Client: The target is a ferrous iron transporter FeoA-like domain-containing protein: MLFWPVCVGSSHFRIFNKKEFMIPFATQKLMSLWNLKEKEIAIICGLSENIPDRYRRRLRELGFHVDEKVLCVKRTFAGGPRLYRIGNCVYSLERDIADAIEVRKEIL

The starting antibody Fv is: VH: EVQLVESGGGLVQPGGSLRLSCAASEFKISRAVMSWVRQAPGKGLEWVSVINEDGKTAYADSVKGRFTISRDNSKNTLYLQMNSLRAEDTGVYYCARSNAGLFLYWGQGTLVTVSS VL: DIQMTQSPSSLSASVGDRVTITCQASQDVSKNLNWYQQKPGKAPKLLIFDASSLRTGVPSRFSASGSGTDFTFTISSLQPEDIATYYCHQSKKLPLTFGQGTRLEIK

Backbone model:
Amino acid sequence: MLFWPVCVGSSHFRIFNKKEFMIPFATQKLMSLWNLKEKEIAIICGLSENIPDRYRRRLRELGFHVDEKVLCVKRTFAGGPRLYRIGNCVYSLERDIADAIEVRKEIL
Amino acid sequence: EVQLVESGGGLVQPGGSLRLSCAASEFKISRAVMSWVRQAPGKGLEWVSVINEDGKTAYADSVKGRFTISRDNSKNTLYLQMNSLRAEDTGVYYCARSNAGLFLYWGQGTLVTVSS
Amino acid sequence: DIQMTQSPSSLSASVGDRVTITCQASQDVSKNLNWYQQKPGKAPKLLIFDASSLRTGVPSRFSASGSGTDFTFTISSLQPEDIATYYCHQSKKLPLTFGQGTRLEIK
């Protein structure tokens, strides 16, 4: 190797590979919050206009802001409400509400 | 609600300059990949420029050397400095936030008219 | 640069009709092909990404398929609110490029 050993876990050799401009066209998975698997973390992208504005306002008041982390805490079998964590709070959301919340996950 | 609000469009003579602004709300522009996309009257969409989270930029060949994308993180505002304007630069200019090349949020657009 | 060619450039259809729009890329874009809807006087909206994935909140009457260079966008049962111009868009590499658009009108 022309260079001394690089840090573990870096295939792009951060020290020696100048980061050129890259739009990250690497994979990301856009999905509804309802489809987030139990124990997975996602980042909120936005709230769909498919639900009334009063629900969107309430979700924002609860902390469902763009770029916030959300964790699926528990998925009930048979389509009942699911538990999601934003910050220090856990909320129970029905399908129609969680389906209106767009999130992203990176696909490795 | 996420909003992107463009301003600064107007009528300008060829060779002139304009600076477009895009105020973002409900997210930090420093955490986002931001683009300008334009649309000539009655025509399709054309990507113009992008700035990533690290501040790296890229431009369409048609605007390289004449346009500069920038941002002010303290004002949460994206800019497009347009110099040496030409008639073919006429159009509606949209500010957009992208993720992985997908334009997820768009402003309302601001009209730039380059005419003698 | 990757050129995107849509067909047709415009079409009229009746409510309830199945509508199909095609898009051809000049180079392989794999699945990096997306579809936007633009209503008159409004900004575009992303409907479909990664060739076939519906964006959250998009009605199920919208669908798309394809890979590589040939892509298809379908509205299974046209609704009055679907009056718009539709654009395909490749997100594989810079410069990001759009098709010329397909203007859809309702008879």
């Amino acid at each position: 190797m022309l260079f001394w050993p690089v840090c573990v876990g870096s295939s792009h050799f951060r020290i020696f590979n100048k980061k050129e401009f890259m739009i990250p066209f690497a994979t990301q998975k856009l999905m509804s919050l309802w489809n987030l698997k139990e124990k997975e973390i996602a980042i909120i992208c936005g709230l769909s206009e498919n639900i009334p504005d009063r629900y969107r306002r309430r979700l924002r008041e609860l902390g469902f802001h763009v770029d916030e982390k959300v964790l699926c805490v528990k998925r009930t079998f048979a389509g009942g409400p699911r538990l999601y964590r934003i910050g220090n709070c856990v909320y129970s959301l029905e399908r129609d509400i969680a389906d209106a919340i767009e999130v992203r996950k990176e696909i490795l | 609600e996420v909003q992107l609000v463009e301003s600064g469009g107007g009528l300008v003579q060829p060779g002139g300059s304009l600076r477009l602004s895009c105020a973002a709300s409900e997210f930090k522009i420093s955490r986002a990949v931001m683009s300008w996309v334009r649309q000539a009257p009655g025509k399709g969409l054309e990507w113009v420029s992008v700035i990533n989270e690290d501040g790296k930029t890229a431009y369409a060949d048609s605007v390289k050397g004449r346009f500069t994308i920038s941002r002010d993180n303290s004002k949460n505002t994206l800019y497009l400095q347009m110099n040496s304007l030409r008639a073919e630069d006429t159009g509606v200019y949209y500010c957009a936030r992208s993720n992985a090349g997908l334009f997820l949020y768009w402003g309302q657009g601001t009209l730039v008219t380059v005419s003698s | 640069d990757i050129q995107m060619t849509q067909s047709p450039s415009s079409l009229s259809a009746s409510v309830g009709d199945r509508v199909t729009i095609t898009c051809q890329a000049s180079q392989d874009v794999s699945k990096n092909l997306n579809w936007y809807q633009q209503k008159p006087g409004k900004a575009p909206k992303l409907l479909i990404f990664d060739a076939s994935s519906l964006r959250t909140g998009v009605p199920s009457r919208f669908s798309a398929s394809g890979s590589g260079t040939d892509f298809t966008f379908t509205i299974s049962s046209l609704q009055p609110e679907d009056i718009a111009t539709y654009y395909c868009h490749q997100s594989k590499k810079l410069p990001l490029t759009f098709g010329q658009g397909t203007r859809l009108e309702i008879k």

Consultant: All structures and binding outcomes here are computed predictions, not measurements.

Client: Numbering each chain sequentially, the first trial is heavy-chain Asn99 to Asp, in CDR-H3. The asparagine grazes target Gln28 and Arg104. Does the variant outperform the start?

Consultant: Yes, predicted binding is far better. Asp99 lies against target Cys45 and forms a salt bridge with Arg104, which probably outweighs repulsion from nearby target Asp67. Heavy-chain Ala100 also gains contact with target Lys29. This becomes the baseline.

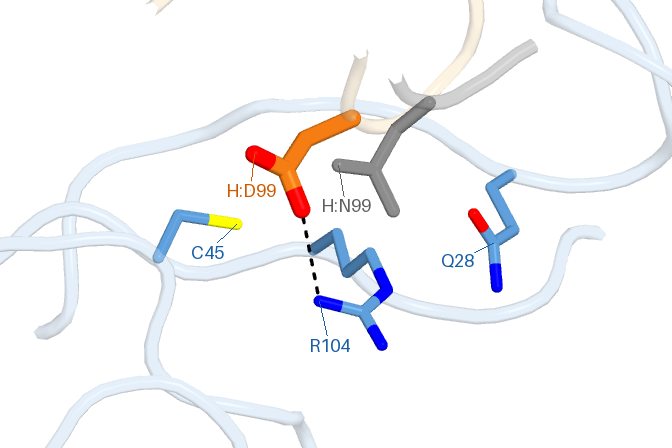
Heavy-chain Asn99 to Asp, with the old side chain gray, the new one orange, and target Gln28, Cys45 and Arg104 blue. Dashes in these pictures mark polar contacts in a single prediction; a bond that most other predictions lack is treated as absent in the text.

Client: Would I regret ordering heavy-chain Gly101 to Asn? The glycine just brushes target Phe25.

Consultant: Not really; predicted binding is about unchanged. Asparagine meets target Pro24 and Phe25 and hydrogen-bonds to the latter's backbone, without evident benefit. The baseline keeps glycine.

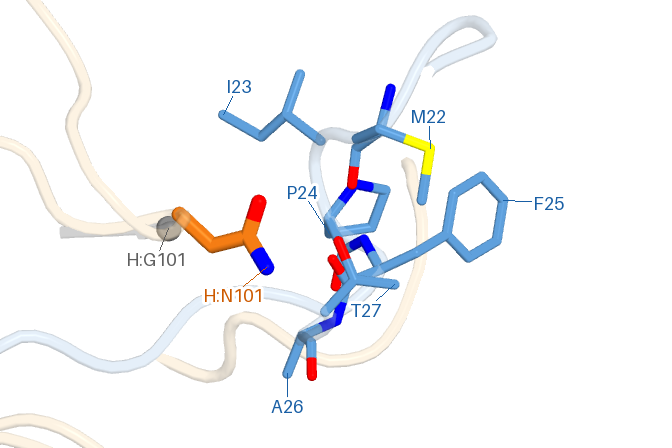
Heavy-chain Gly101 to Asn, near target Pro24 and Phe25.

Client: Is heavy-chain Asp99 to Thr with Leu102 to Ile a gain or a loss? The aspartate pairs with target Arg104, and the leucine rests on target Leu30.

Consultant: A large predicted loss. Threonine touches Arg104 without a salt bridge, and isoleucine loses steady contact. Either substitution could be responsible.

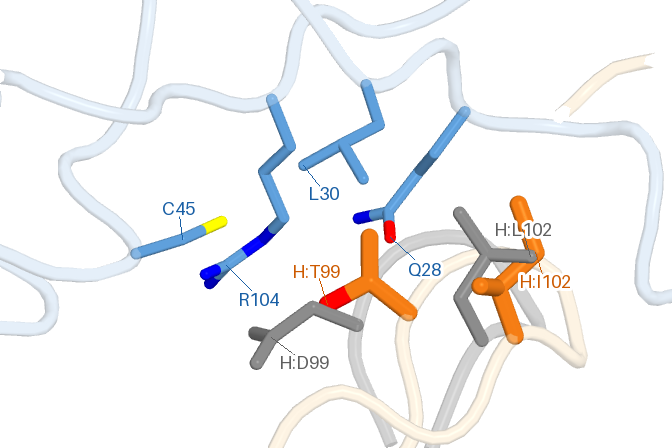
Heavy-chain Asp99 to Thr and Leu102 to Ile, with target Leu30, Cys45 and Arg104.

Client: Heavy-chain Phe27, in CDR-H1, sits against target Val66. Would Phe27 to Lys bind less well than the baseline?

Consultant: Yes, far less well in the model, which finds no reliable pose. A charged side chain probably suits this hydrophobic contact poorly.

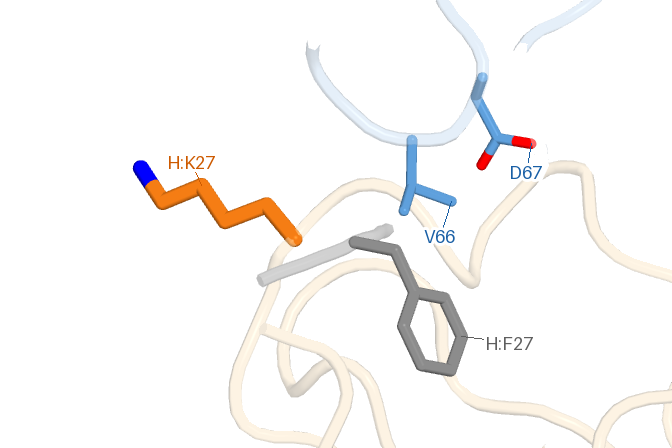
Heavy-chain Phe27 to Lys, with target Val66 and Asp67.

Client: Does heavy-chain Leu104 to Tyr enhance affinity? This CDR-H3 leucine contacts target Leu30.

Consultant: No, expected affinity is greatly diminished. Tyrosine meets target Cys45 instead, while heavy-chain Asp99 loses Cys45 and Ala100 loses target Lys29. The larger ring may disturb the loop's fit.

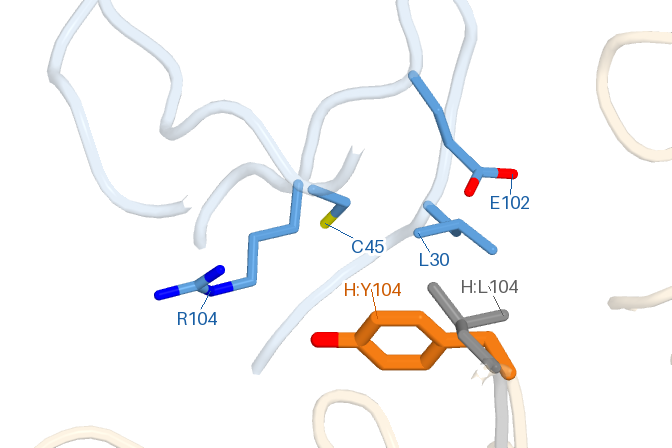
Heavy-chain Leu104 to Tyr, near target Leu30 and Cys45.

Client: Does heavy-chain Asp99 to His, at the contact with target Cys45 and Arg104, outperform the baseline?

Consultant: No, it is predicted to underperform badly. Histidine leans on Arg104 without a salt bridge, and the pose shifts. Alongside the asparagine and threonine results, this suggests that negative charge matters here.

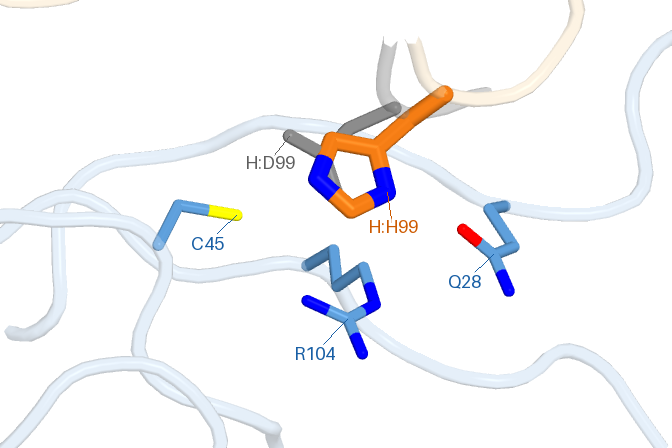
Heavy-chain Asp99 to His near target Gln28, Cys45 and Arg104, with the old binder laid onto the new pose.

Client: Would I regret light-chain Leu96 to Ile? That CDR-L3 leucine touches target Phe25.

Consultant: No, predicted binding improves, and this becomes the baseline. Isoleucine has no steady target contact in this variant, so the contacts don't explain the gain.

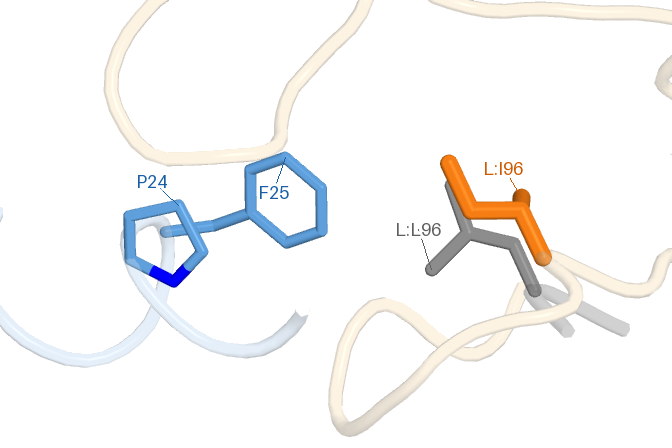
Light-chain Leu96 to Ile, with target Pro24 and Phe25.

Client: Is heavy-chain Asp54 to Asn with light-chain Ser30 to Lys a gain or a loss? The originals, in CDR-H2 and CDR-L1, make no consistent target contact.

Consultant: Seemingly neither; the prediction is a wash. Neither replacement engages the target, and neither is kept.

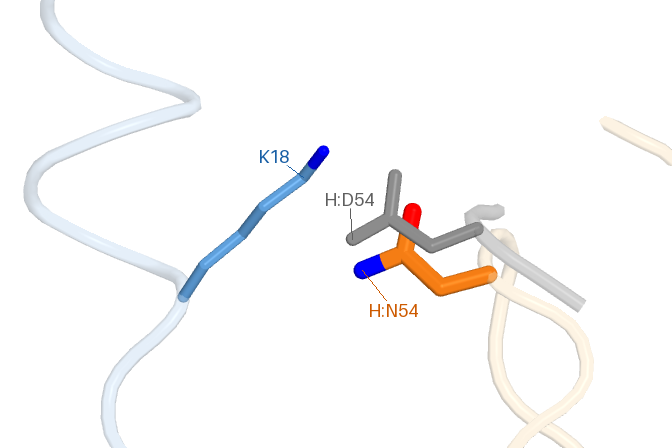
Heavy-chain Asp54 to Asn, with target Lys18.

Client: Does heavy-chain Arg31 to Lys with light-chain Thr56 to Tyr enhance affinity? Arg31, in CDR-H1, grazes target Asp67. Thr56, in CDR-L2, touches target Ser48 and hydrogen-bonds to the backbone of target Asp99.

Consultant: Yes, modelled affinity is enhanced, and both join the baseline. Lysine still only grazes Asp67. Tyrosine spreads across target Ser48, Asn50, Ile51, Asp99 and Ala100, and its backbone hydrogen-bonds to Asn50. That broader packing is a plausible reason, but neither substitution is tested alone.

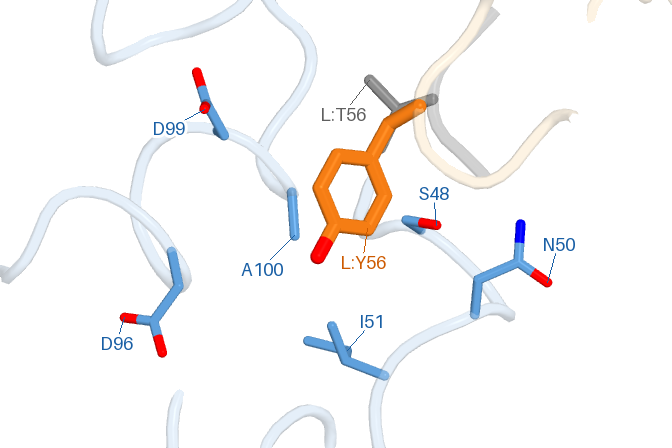
Light-chain Thr56 to Tyr, with target Ser48, Asn50, Ile51, Asp99 and Ala100.

Client: Does heavy-chain Leu102 to Asp, where the leucine rests on target Leu30, outperform this baseline?

Consultant: No, its computed binding is far worse, with no dependable placement. Putting a carboxylate against a hydrophobic side chain is probably costly.

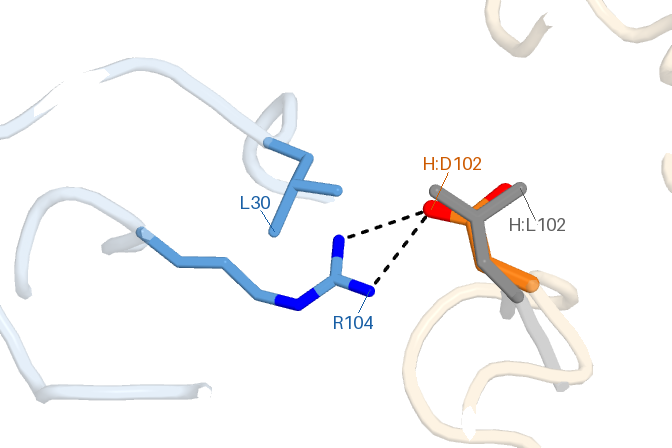
Heavy-chain Leu102 to Asp, with target Leu30 and Arg104.

Client: Heavy-chain Tyr105 hydrogen-bonds to the backbone of target Cys45. Would I regret Tyr105 to Glu?

Consultant: Probably; predicted binding gets much worse, and the pose is uncertain. Glutamate may fail to replace that bond, having neither tyrosine's reach nor its donor hydroxyl.

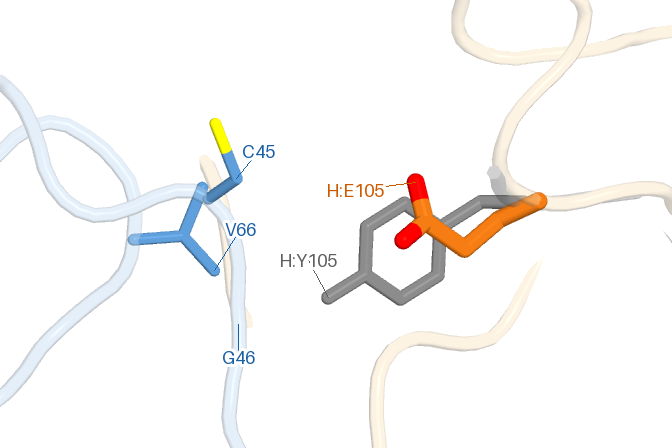
Heavy-chain Tyr105 to Glu, laid onto the earlier pose, with target Cys45, Gly46 and Val66.

Client: Is heavy-chain Glu26 to Asp a gain or a loss? This CDR-H1 glutamate skims target Val66.

Consultant: Neither, by the prediction. The shorter aspartate loses that faint contact, which apparently matters little. The baseline stands.

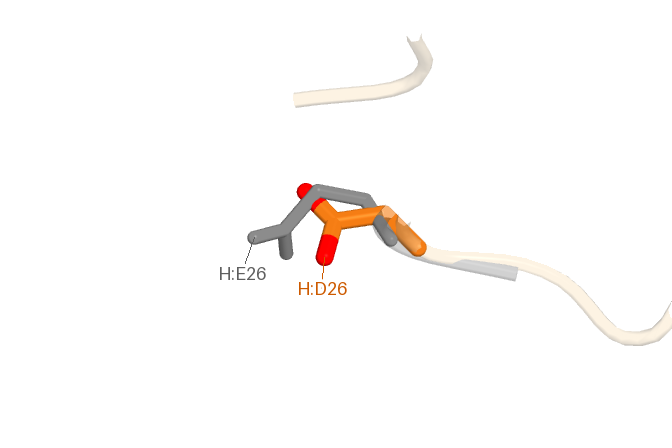
Heavy-chain Glu26 to Asp, with no target residue close enough to draw.

Client: Would heavy-chain Arg97 to Tyr bind less well? This CDR-H3 arginine forms a salt bridge with target Asp67 and lies near target Arg104.

Consultant: Yes, it is expected to bind far less well, and no convincing pose emerges. The salt bridge is probably worth more than any relief from repulsion between the arginines.

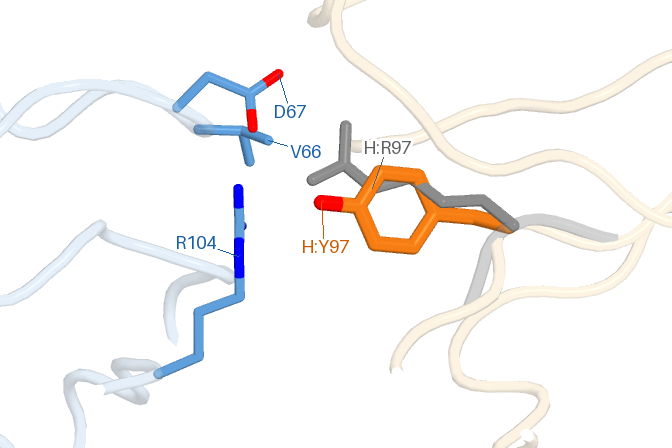
Heavy-chain Arg97 to Tyr, laid onto the earlier pose, with target Val66, Asp67 and Arg104.

Client: Does heavy-chain Ala100 to His enhance affinity? The alanine nestles against target Gln28 and Lys29.

Consultant: No, predicted affinity falls sharply. The model cannot place the variant with confidence; histidine may be too bulky here.

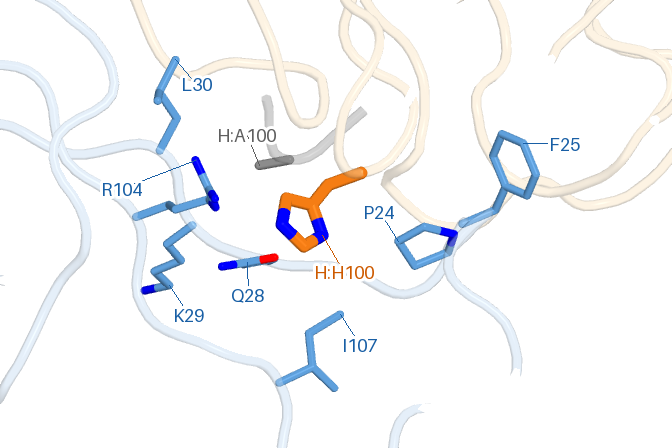
Heavy-chain Ala100 to His, with target Phe25, Gln28, Lys29 and Leu30.

Client: Does light-chain Phe49 to Thr with Tyr56 to Phe outperform the baseline? Framework Phe49 touches target Leu30, while Tyr56 covers the patch around target Asn50.

Consultant: No, it is predicted to underperform. Phe56 keeps tyrosine's contacts, but Thr49 scarcely reaches Leu30, and light-chain Arg55 loses its packing against target Glu102. Lost packing is a likely cause, though the missing hydroxyl cannot be excluded.

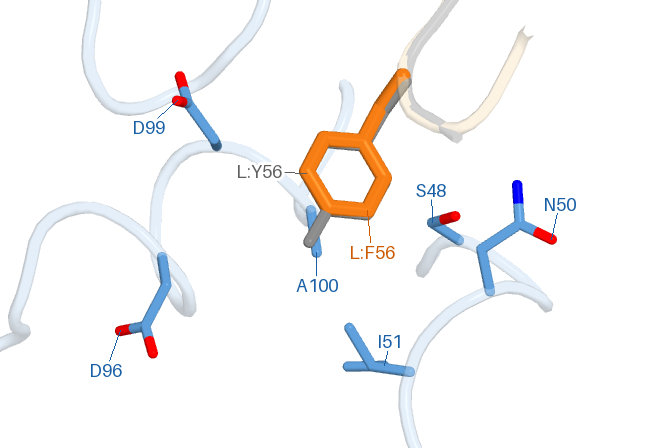
Light-chain Tyr56 to Phe, with target Ser48, Asn50, Ile51, Asp99 and Ala100.

Client: Would I regret heavy-chain Asp54 to Gln? The aspartate has no lasting target contact.

Consultant: Not really; computed binding is about the same. Glutamine, like asparagine earlier, finds no steady partner, and the baseline stays.

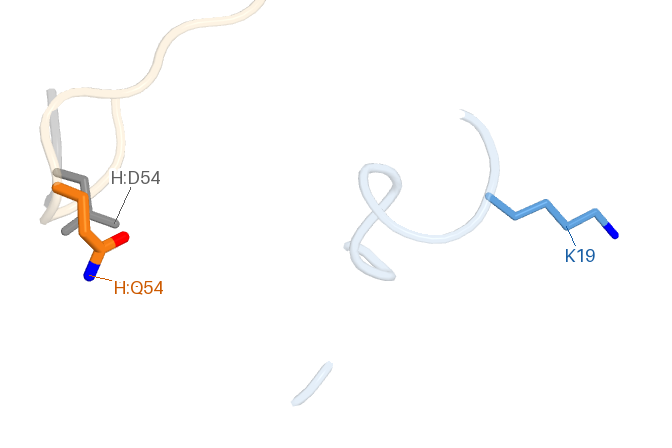
Heavy-chain Asp54 to Gln, with target Lys19.

Client: Is light-chain Leu94 to Ile a gain or a loss? This CDR-L3 leucine lies on target Ile23 and Phe25.

Consultant: A wash in the model. Isoleucine loses Phe25 but keeps Ile23, which may be enough. Leucine stays.

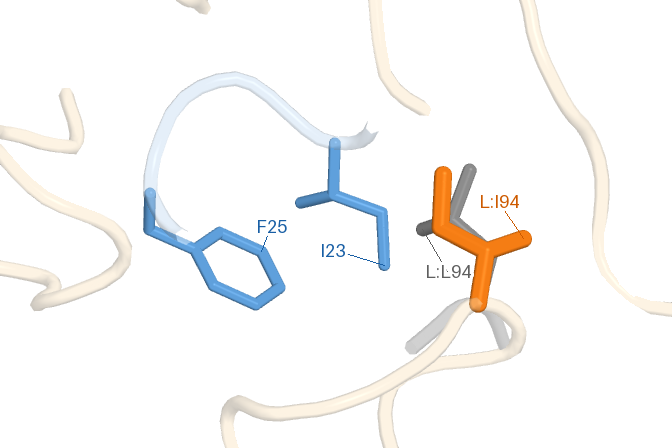
Light-chain Leu94 to Ile, with target Ile23 and Phe25.

Client: Which design is best overall?

Consultant: The one with heavy-chain Arg31 to Lys and Asn99 to Asp, plus light-chain Thr56 to Tyr and Leu96 to Ile. It has a confidently modelled interface and is predicted to bind far better than the start: VH: EVQLVESGGGLVQPGGSLRLSCAASEFKISKAVMSWVRQAPGKGLEWVSVINEDGKTAYADSVKGRFTISRDNSKNTLYLQMNSLRAEDTGVYYCARSDAGLFLYWGQGTLVTVSS VL: DIQMTQSPSSLSASVGDRVTITCQASQDVSKNLNWYQQKPGKAPKLLIFDASSLRYGVPSRFSASGSGTDFTFTISSLQPEDIATYYCHQSKKLPITFGQGTRLEIK

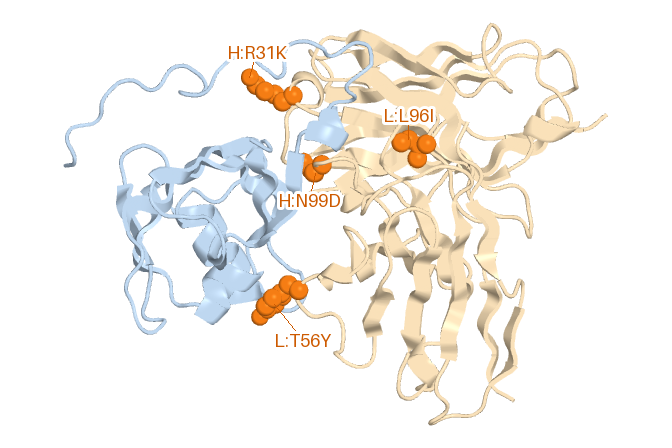
The final complex, with the target pale blue, the binder pale orange, and side chains that differ from the start as orange spheres.

Client: What does this target want from a binder?

Consultant: The predictions favor complementary charges in CDR-H3: heavy-chain Asp99 facing target Arg104, and heavy-chain Arg97 facing target Asp67. In the same loop, they favor a small Ala100 and a Tyr105 that reaches the backbone of target Cys45.

They also favor hydrophobic cover for target Leu30, from heavy-chain Leu102 and Leu104 and probably light-chain Phe49, and for target Val66, from heavy-chain Phe27. An aromatic ring at light-chain 56 appears to suit the patch around target Asn50. In the final model, light-chain Leu94 and Ile96 both meet target Phe25. Salt bridges from heavy-chain Glu1 to target Arg56 and Arg60, and from light-chain Arg55 to target Glu102, are present but untested.

The predictions argue against breaking the CDR-H3 charge pairs, putting charges on hydrophobic contacts, or adding bulk at heavy-chain 100 and 104.